Mutating an antibody against GTP cyclohydrolase 1 feedback regulatory protein

The target is an animal GTP cyclohydrolase 1 feedback regulatory protein, which helps control tetrahydrobiopterin synthesis. The binder is an antibody Fv. All complexes here are computer models, and every outcome is a prediction drawn from them rather than a measurement.

Target sequence: MPYILISTQIRLETGPTMVGDEYSDPSIMNYLGARKITVLGNNFSEYHVDEPPRLVLDKLDKIGYRVVSMTGVGQTLVWCLHKESSNTL

Starting antibody: VH: EVQLVESGGGLVQPGGSLRLSCAASGFTSDYYEYHWVRQAPGKGLEWVASISVYIDLESYADSVKGRFTISADTSKNTAYLQMNSLRAEDTAVYYCAREDFGYDEDNNIGQNEYWGQGTLVTVSS VL: DIQMTQSPSSLSASVGDRVTITCRASQSILFLLAWYQQKPGKAPKLLIYSADNLASGVPSRFSGSRSGTDFTLTISSLQPEDFATYYCQQHFLGTRTFGQGTKVEIK

The target's site centers on a helix running from Pro26 to Leu32, flanked by loops. Beside it lie strands carrying Arg35, Lys36 and Tyr47, and another helical stretch with Lys59, Lys62 and Ile63.

Numbering is sequential along each chain, and antibody residues are marked heavy or light. Each mutant is compared with the template, the best design so far, which begins as the starting antibody.

What happens with heavy Y103R plus light L30Q, A51T and D52Q?

Prediction: The mutant is expected to be a much weaker binder. In the template, heavy Tyr103 of CDR-H3 hydrogen-bonds to the target's Ser24 backbone and rests against Pro26 and Tyr47, while light Asp52 forms a salt bridge with target Arg35. Losing both the ring and the charge pair may be costly, but the mutant cannot be placed reliably enough to tell.

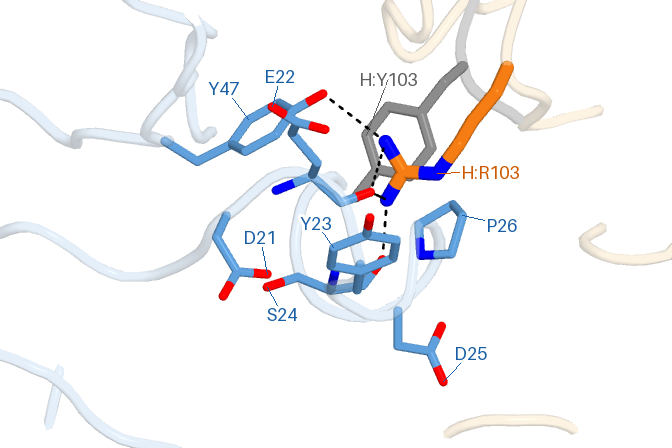
Heavy Y103R near target Ser24, Pro26 and Tyr47, with the old side chain gray, the new one orange and target residues blue. These views use one predicted model apiece and draw its polar contacts as dashes; some don't hold up in repeat predictions, and the text doesn't count them.

How does heavy I109Y fare alone?

Prediction: Affinity is predicted to be lower. Heavy Ile109, in CDR-H3, nestles against target Met29 and Tyr47. The tyrosine version has no dependable modeled position, though a plausible inference is that its ring is too bulky for this hydrophobic spot.

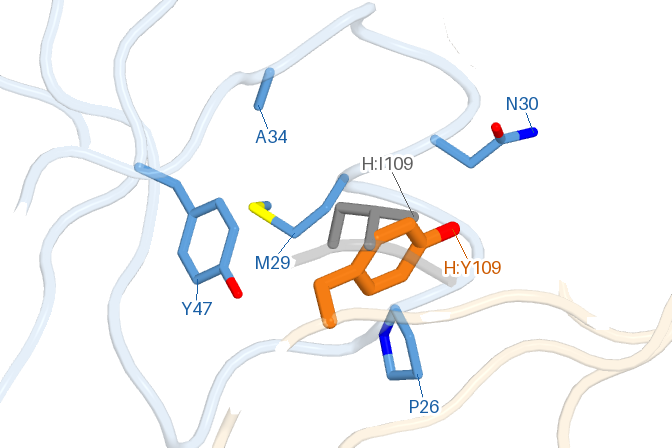
Heavy I109Y with target Met29, Ala34 and Tyr47.

What about heavy Y31F, Y103G and D106Q with light L30V?

Prediction: A far weaker binder is expected. Glycine removes the entire heavy Tyr103 side chain. The other mutations alter residues touching target Asp25 and Pro26 (heavy 31), Lys36 (heavy 106) and Glu51 (light 30). The modeled complex is too uncertain to apportion blame.

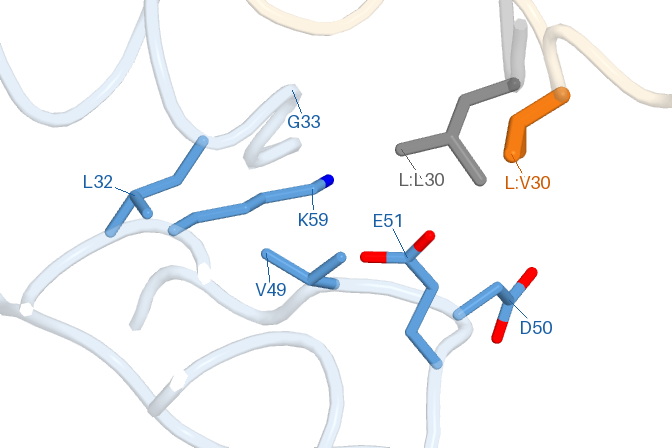
Light L30V near target Gly33 and Glu51, overlaid on the template's pose.

What follows from heavy D56M, D106E and I109D?

Prediction: Predicted affinity is much lower, and the mutant's placement is unresolved. Heavy Asp109 would put a charge where isoleucine meets target Met29 and Tyr47, probably at a high cost in shed water. Heavy Met56 also gives up a negative charge near target Lys83.

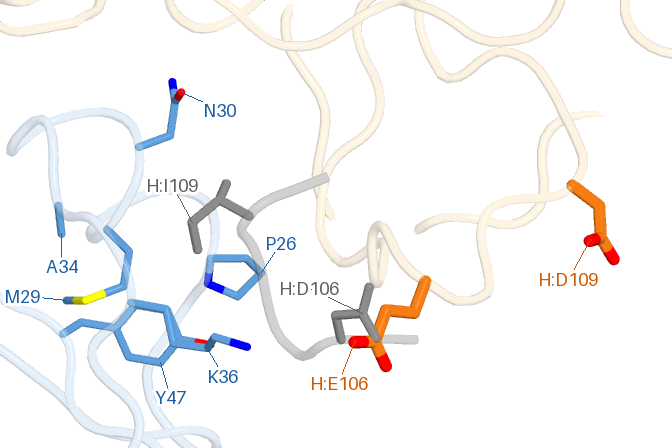
Heavy I109D and D106E near target Met29, Lys36 and Tyr47, overlaid on the template's pose.

How do heavy F101L and Y103R combine with light F92I and L93I?

Prediction: This is expected to be a weaker binder. Heavy Arg103 keeps the hydrogen bond to the target's Ser24 backbone and adds one to Tyr47, but leaves Pro26. Light Ile92 loses phenylalanine's contact with target Lys59, while heavy Leu101 and light Ile93 keep their predecessors' partners. New hydrogen bonds apparently do not make up for lost aromatic packing.

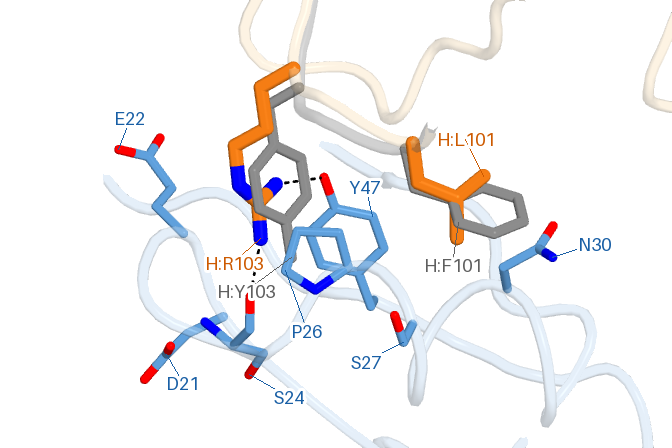
Heavy Y103R and F101L with target Ser24, Pro26, Asn30 and Tyr47.

What do heavy Y31W and Y103S do alongside light L30R?

Prediction: Predicted affinity falls sharply. Serine is probably too short to cover the target surface that heavy Tyr103 spans. Heavy Trp31 adds bulk by target Pro26, and light Arg30 could meet either target Glu51 or the like-charged Lys59. Without a trustworthy model of the complex, these remain guesses.

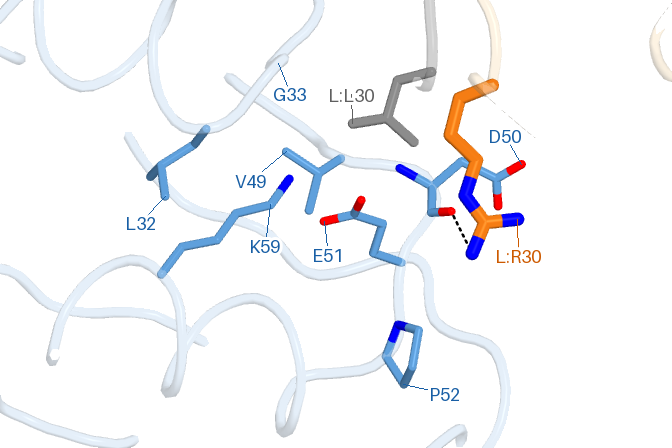
Light L30R near target Asp50, Glu51 and Lys59.

What is the effect of heavy I55W, N108S and I109L?

Prediction: The mutant is expected to bind far more weakly. Heavy Ile55, in CDR-H2, fits against target Ser27 and Tyr31, with a backbone hydrogen bond to Lys83. Tryptophan may crowd that space, and heavy Leu109 reshapes another hydrophobic contact, but no clear binding position emerges to confirm either idea.

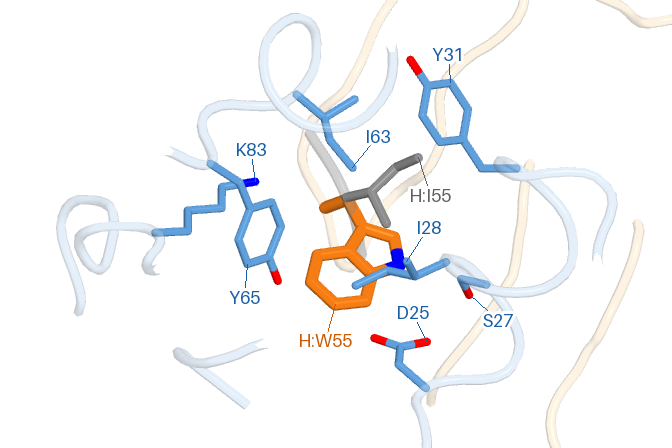
Heavy I55W near target Ser27, Tyr31 and Lys83, overlaid on the template's pose.

And heavy Y54F and I55A with light D52S?

Prediction: Much lower affinity is predicted. Alanine would leave heavy Ile55's space largely empty, heavy Phe54 lacks a hydroxyl near target Asp25, and light Ser52 cannot form a salt bridge with target Arg35. Any could contribute, since the mutant's arrangement on the target is uncertain.

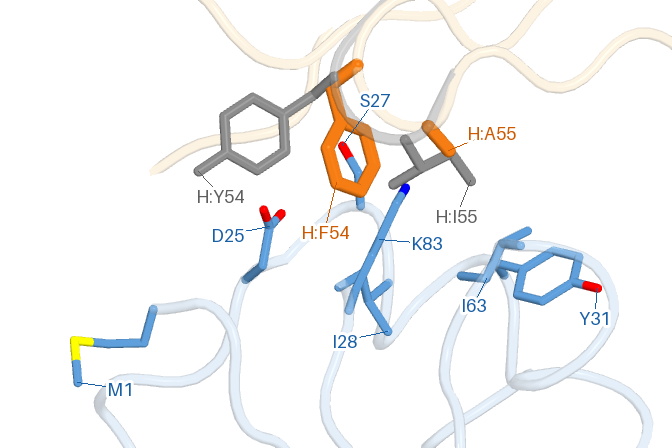
Heavy I55A and Y54F with target Asp25, Ser27 and Tyr31.

What comes of heavy G102S and N107G plus light L32Q?

Prediction: A stronger binder is expected. Light Gln32, in CDR-L1, keeps leucine's contact with target Gly33 and adds hydrogen bonds to the backbone of Asn30 and Tyr31. An amide suits a helix end, where backbone carbonyls often lack partners. Heavy Gly107 loses a hydrogen bond to target Glu22 but retains its backbone bond to Tyr47, and heavy Ser102 only grazes target Pro26. Glutamine is the likeliest contributor, though it is not tested alone. All three mutations enter the template.

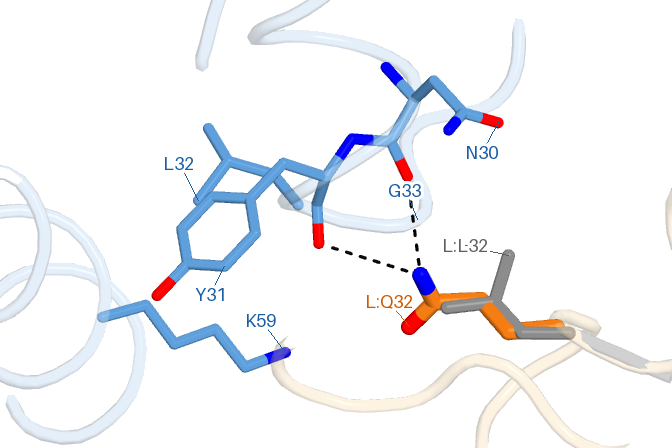
Light L32Q with target Asn30, Tyr31 and Gly33.

How does this template respond to heavy I55T, D56R and Y103Q?

Prediction: Its predicted affinity becomes much lower. Heavy Thr55 loses contact with target Ser27 and Tyr31. Heavy Asp56 forms a salt bridge with target Lys83 in this template, which arginine abolishes. Heavy Gln103 turns toward target Glu22, abandoning Ser24, Pro26 and Tyr47. Together these losses probably explain the drop.

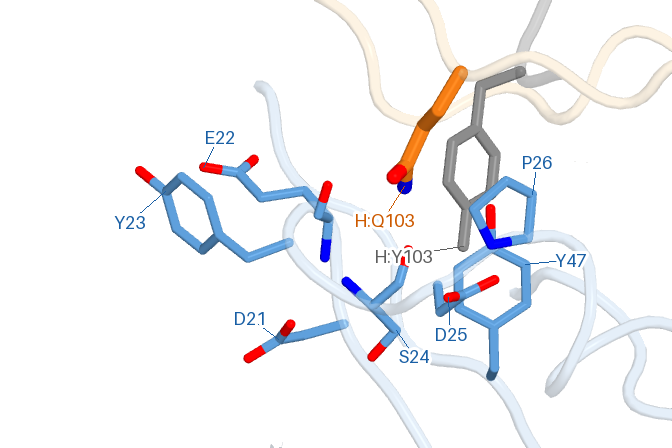
Heavy Y103Q with target Glu22, Ser24, Pro26 and Tyr47.

What if heavy I55L accompanies the reversions heavy S102G and light Q32L?

Prediction: The result is expected to be a weaker binder. Light Leu32 cannot hydrogen-bond to the end of the target helix. Heavy Leu55 still touches target Tyr31 and Ile63, but trades Ser27 for Ile28 and loses the backbone bond to Lys83. This fits a useful role for light Gln32 without isolating it.

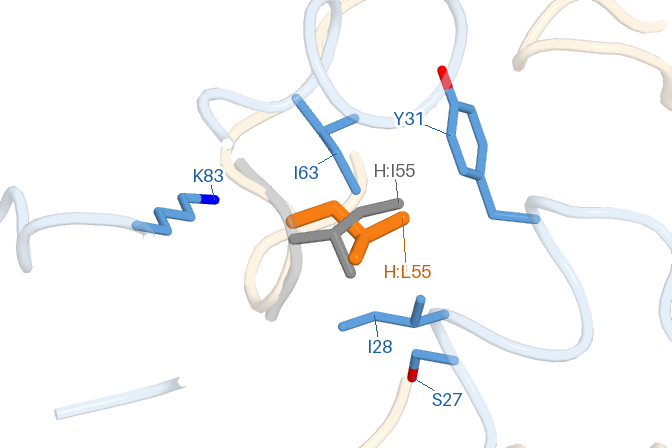
Heavy I55L with target Ile28, Tyr31, Ile63 and Lys83.

What does light F92Y do by itself?

Prediction: Predicted affinity is higher. Phenylalanine at this CDR-L3 position lies against target Lys59. Tyrosine keeps that contact, extends to Glu51 and hydrogen-bonds to both. Its hydroxyl can donate to a carboxylate and accept from a lysine, which likely explains the gain. Light Tyr92 joins the template.

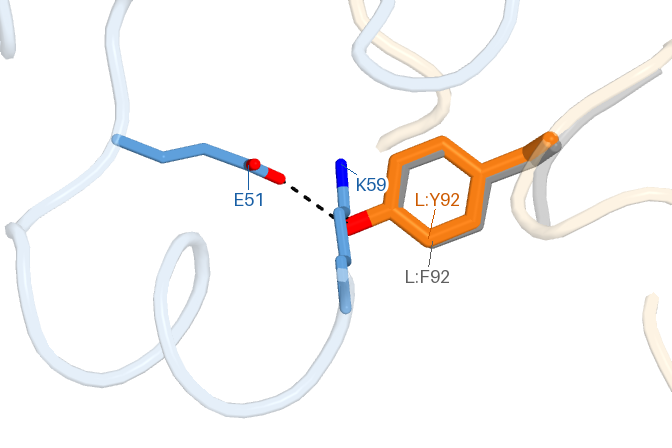
Light F92Y with target Glu51 and Lys59.

How do heavy D56Y, F101Y, G107V and I109L perform together?

Prediction: The mutant is expected to be a weaker binder. Heavy Tyr101 gains a hydrogen bond to target Asn30, and heavy Leu109 touches more of the target. However, heavy 56 loses its salt bridge to target Lys83, and the backbone bonds from heavy 106 and 107 to target Lys36 and Tyr47 disappear, as does light Tyr92's bond to target Lys59. Branched valine may distort a loop shape that glycine allows.

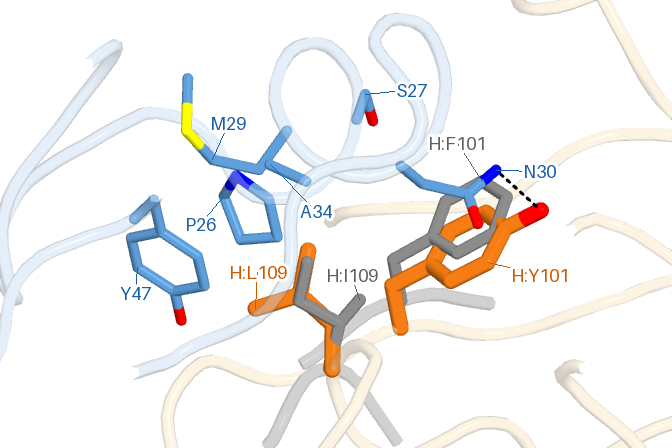
Heavy I109L and F101Y with target Pro26, Met29, Asn30 and Tyr47.

What is the outcome of heavy N108I?

Prediction: Predicted affinity is about the same. Asparagine only brushes target Lys36, and isoleucine only brushes Tyr47, so this CDR-H3 side chain seems to contribute little. The template keeps asparagine.

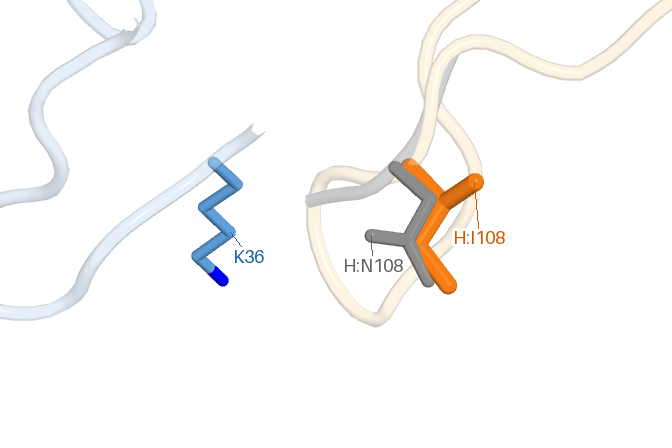
Heavy N108I near target Lys36.

What about heavy S102L, D106E and G107N with light S50I?

Prediction: Lower affinity is predicted. Heavy Glu106 and Asn107 preserve the backbone bonds to target Lys36 and Tyr47. Heavy Leu102 and light Ile50 add hydrophobic bulk without finding steady partners, and heavy Ile109 slips off target Asn30. These small contact changes do not clearly explain the decline.

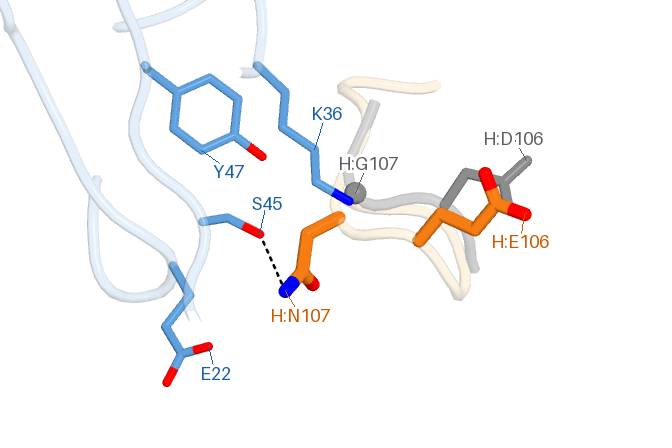
Heavy G107N and D106E with target Glu22, Lys36 and Tyr47.

What happens with heavy Q111E plus light L30G and F31Y?

Prediction: Binding is expected to be essentially unchanged. Heavy 111 loses its hydrogen bond to target Asn30, and light 30 its contacts with target Gly33, Asp50 and Glu51. Light Tyr31 stays against target Arg35, to which light Ser50 gains a hydrogen bond. Gains may offset losses, or the lost contacts may matter little. None of these mutations is carried forward.

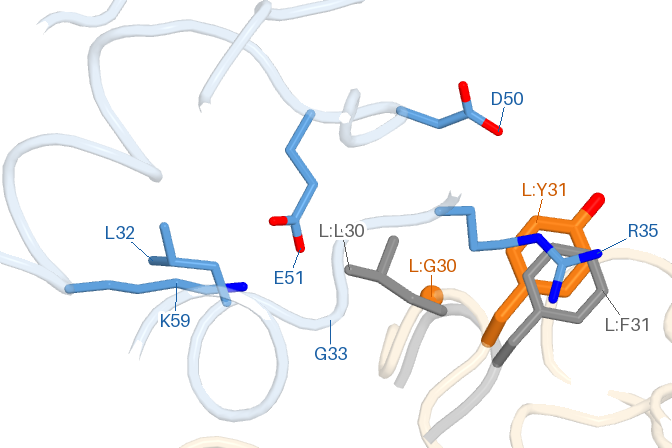
Light L30G and F31Y with target Gly33, Arg35 and Glu51.

How does light F31L fare alone?

Prediction: A weaker binder is expected. Both side chains touch target Arg35 from CDR-L1, so the difference probably lies in the kind of contact. An aromatic face can attract arginine's flat, positive group in a way leucine cannot.

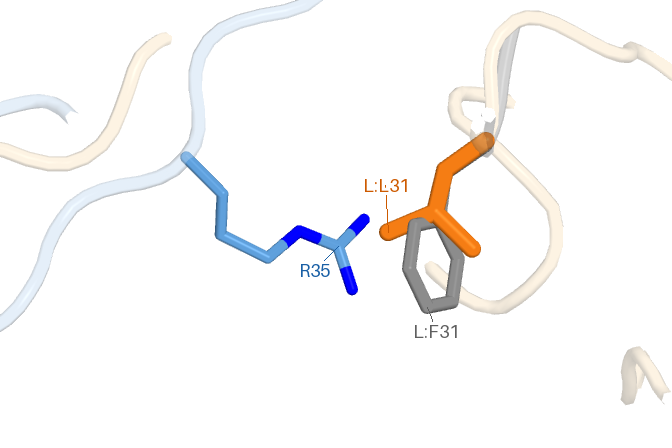
Light F31L beside target Arg35.

What results from heavy E58I and E99I with light F31Y and L93G?

Prediction: The predicted affinity is higher. Light Tyr31 keeps a ring against target Arg35. Light Gly93 gives up contact with target Lys59 but retains a backbone hydrogen bond to Lys62. Neither heavy position steadily touches the target before or after. The contacts do not explain the gain, and no single mutation can be credited. All four are kept.

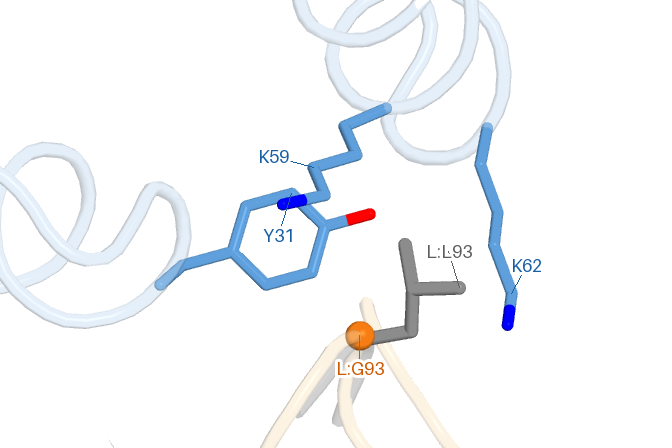
Light L93G with target Tyr31, Lys59 and Lys62.

This mutant is the best design overall, with a confidently modeled interface, and is expected to be a much stronger binder than the starting antibody. It carries heavy E58I, E99I, G102S and N107G, and light F31Y, L32Q, F92Y and L93G.

Final antibody: VH: EVQLVESGGGLVQPGGSLRLSCAASGFTSDYYEYHWVRQAPGKGLEWVASISVYIDLISYADSVKGRFTISADTSKNTAYLQMNSLRAEDTAVYYCARIDFSYDEDGNIGQNEYWGQGTLVTVSS VL: DIQMTQSPSSLSASVGDRVTITCRASQSILYQLAWYQQKPGKAPKLLIYSADNLASGVPSRFSGSRSGTDFTLTISSLQPEDFATYYCQQHYGGTRTFGQGTKVEIK

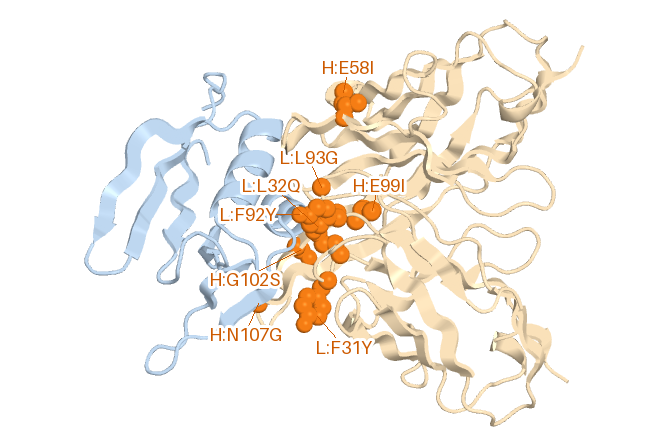
The whole final complex, with the target pale blue, the binder pale orange and side chains that differ from the start as orange spheres.

The predictions favor aromatic rings beside this target's long charged side chains: phenylalanine or tyrosine at light 31 against target Arg35, and tyrosine at light 92 between target Glu51 and Lys59. They also favor isoleucine over tyrosine at heavy 109, against target Met29 and Tyr47. These preferences have support from single mutations.

Combined mutations suggest keeping heavy Tyr103 across target Ser24, Pro26 and Tyr47, heavy Ile55 against target Tyr31 and Ile63, and light Gln32 at the helix end. The favored designs also pair heavy Asp56 with target Lys83 and light Asp52 with target Arg35, and preserve the backbone bonds from heavy 106 and 107. On the same predicted evidence, avoid reversing or removing those charges, stripping away the rings, or putting bulky or polar side chains at heavy 55 and 109.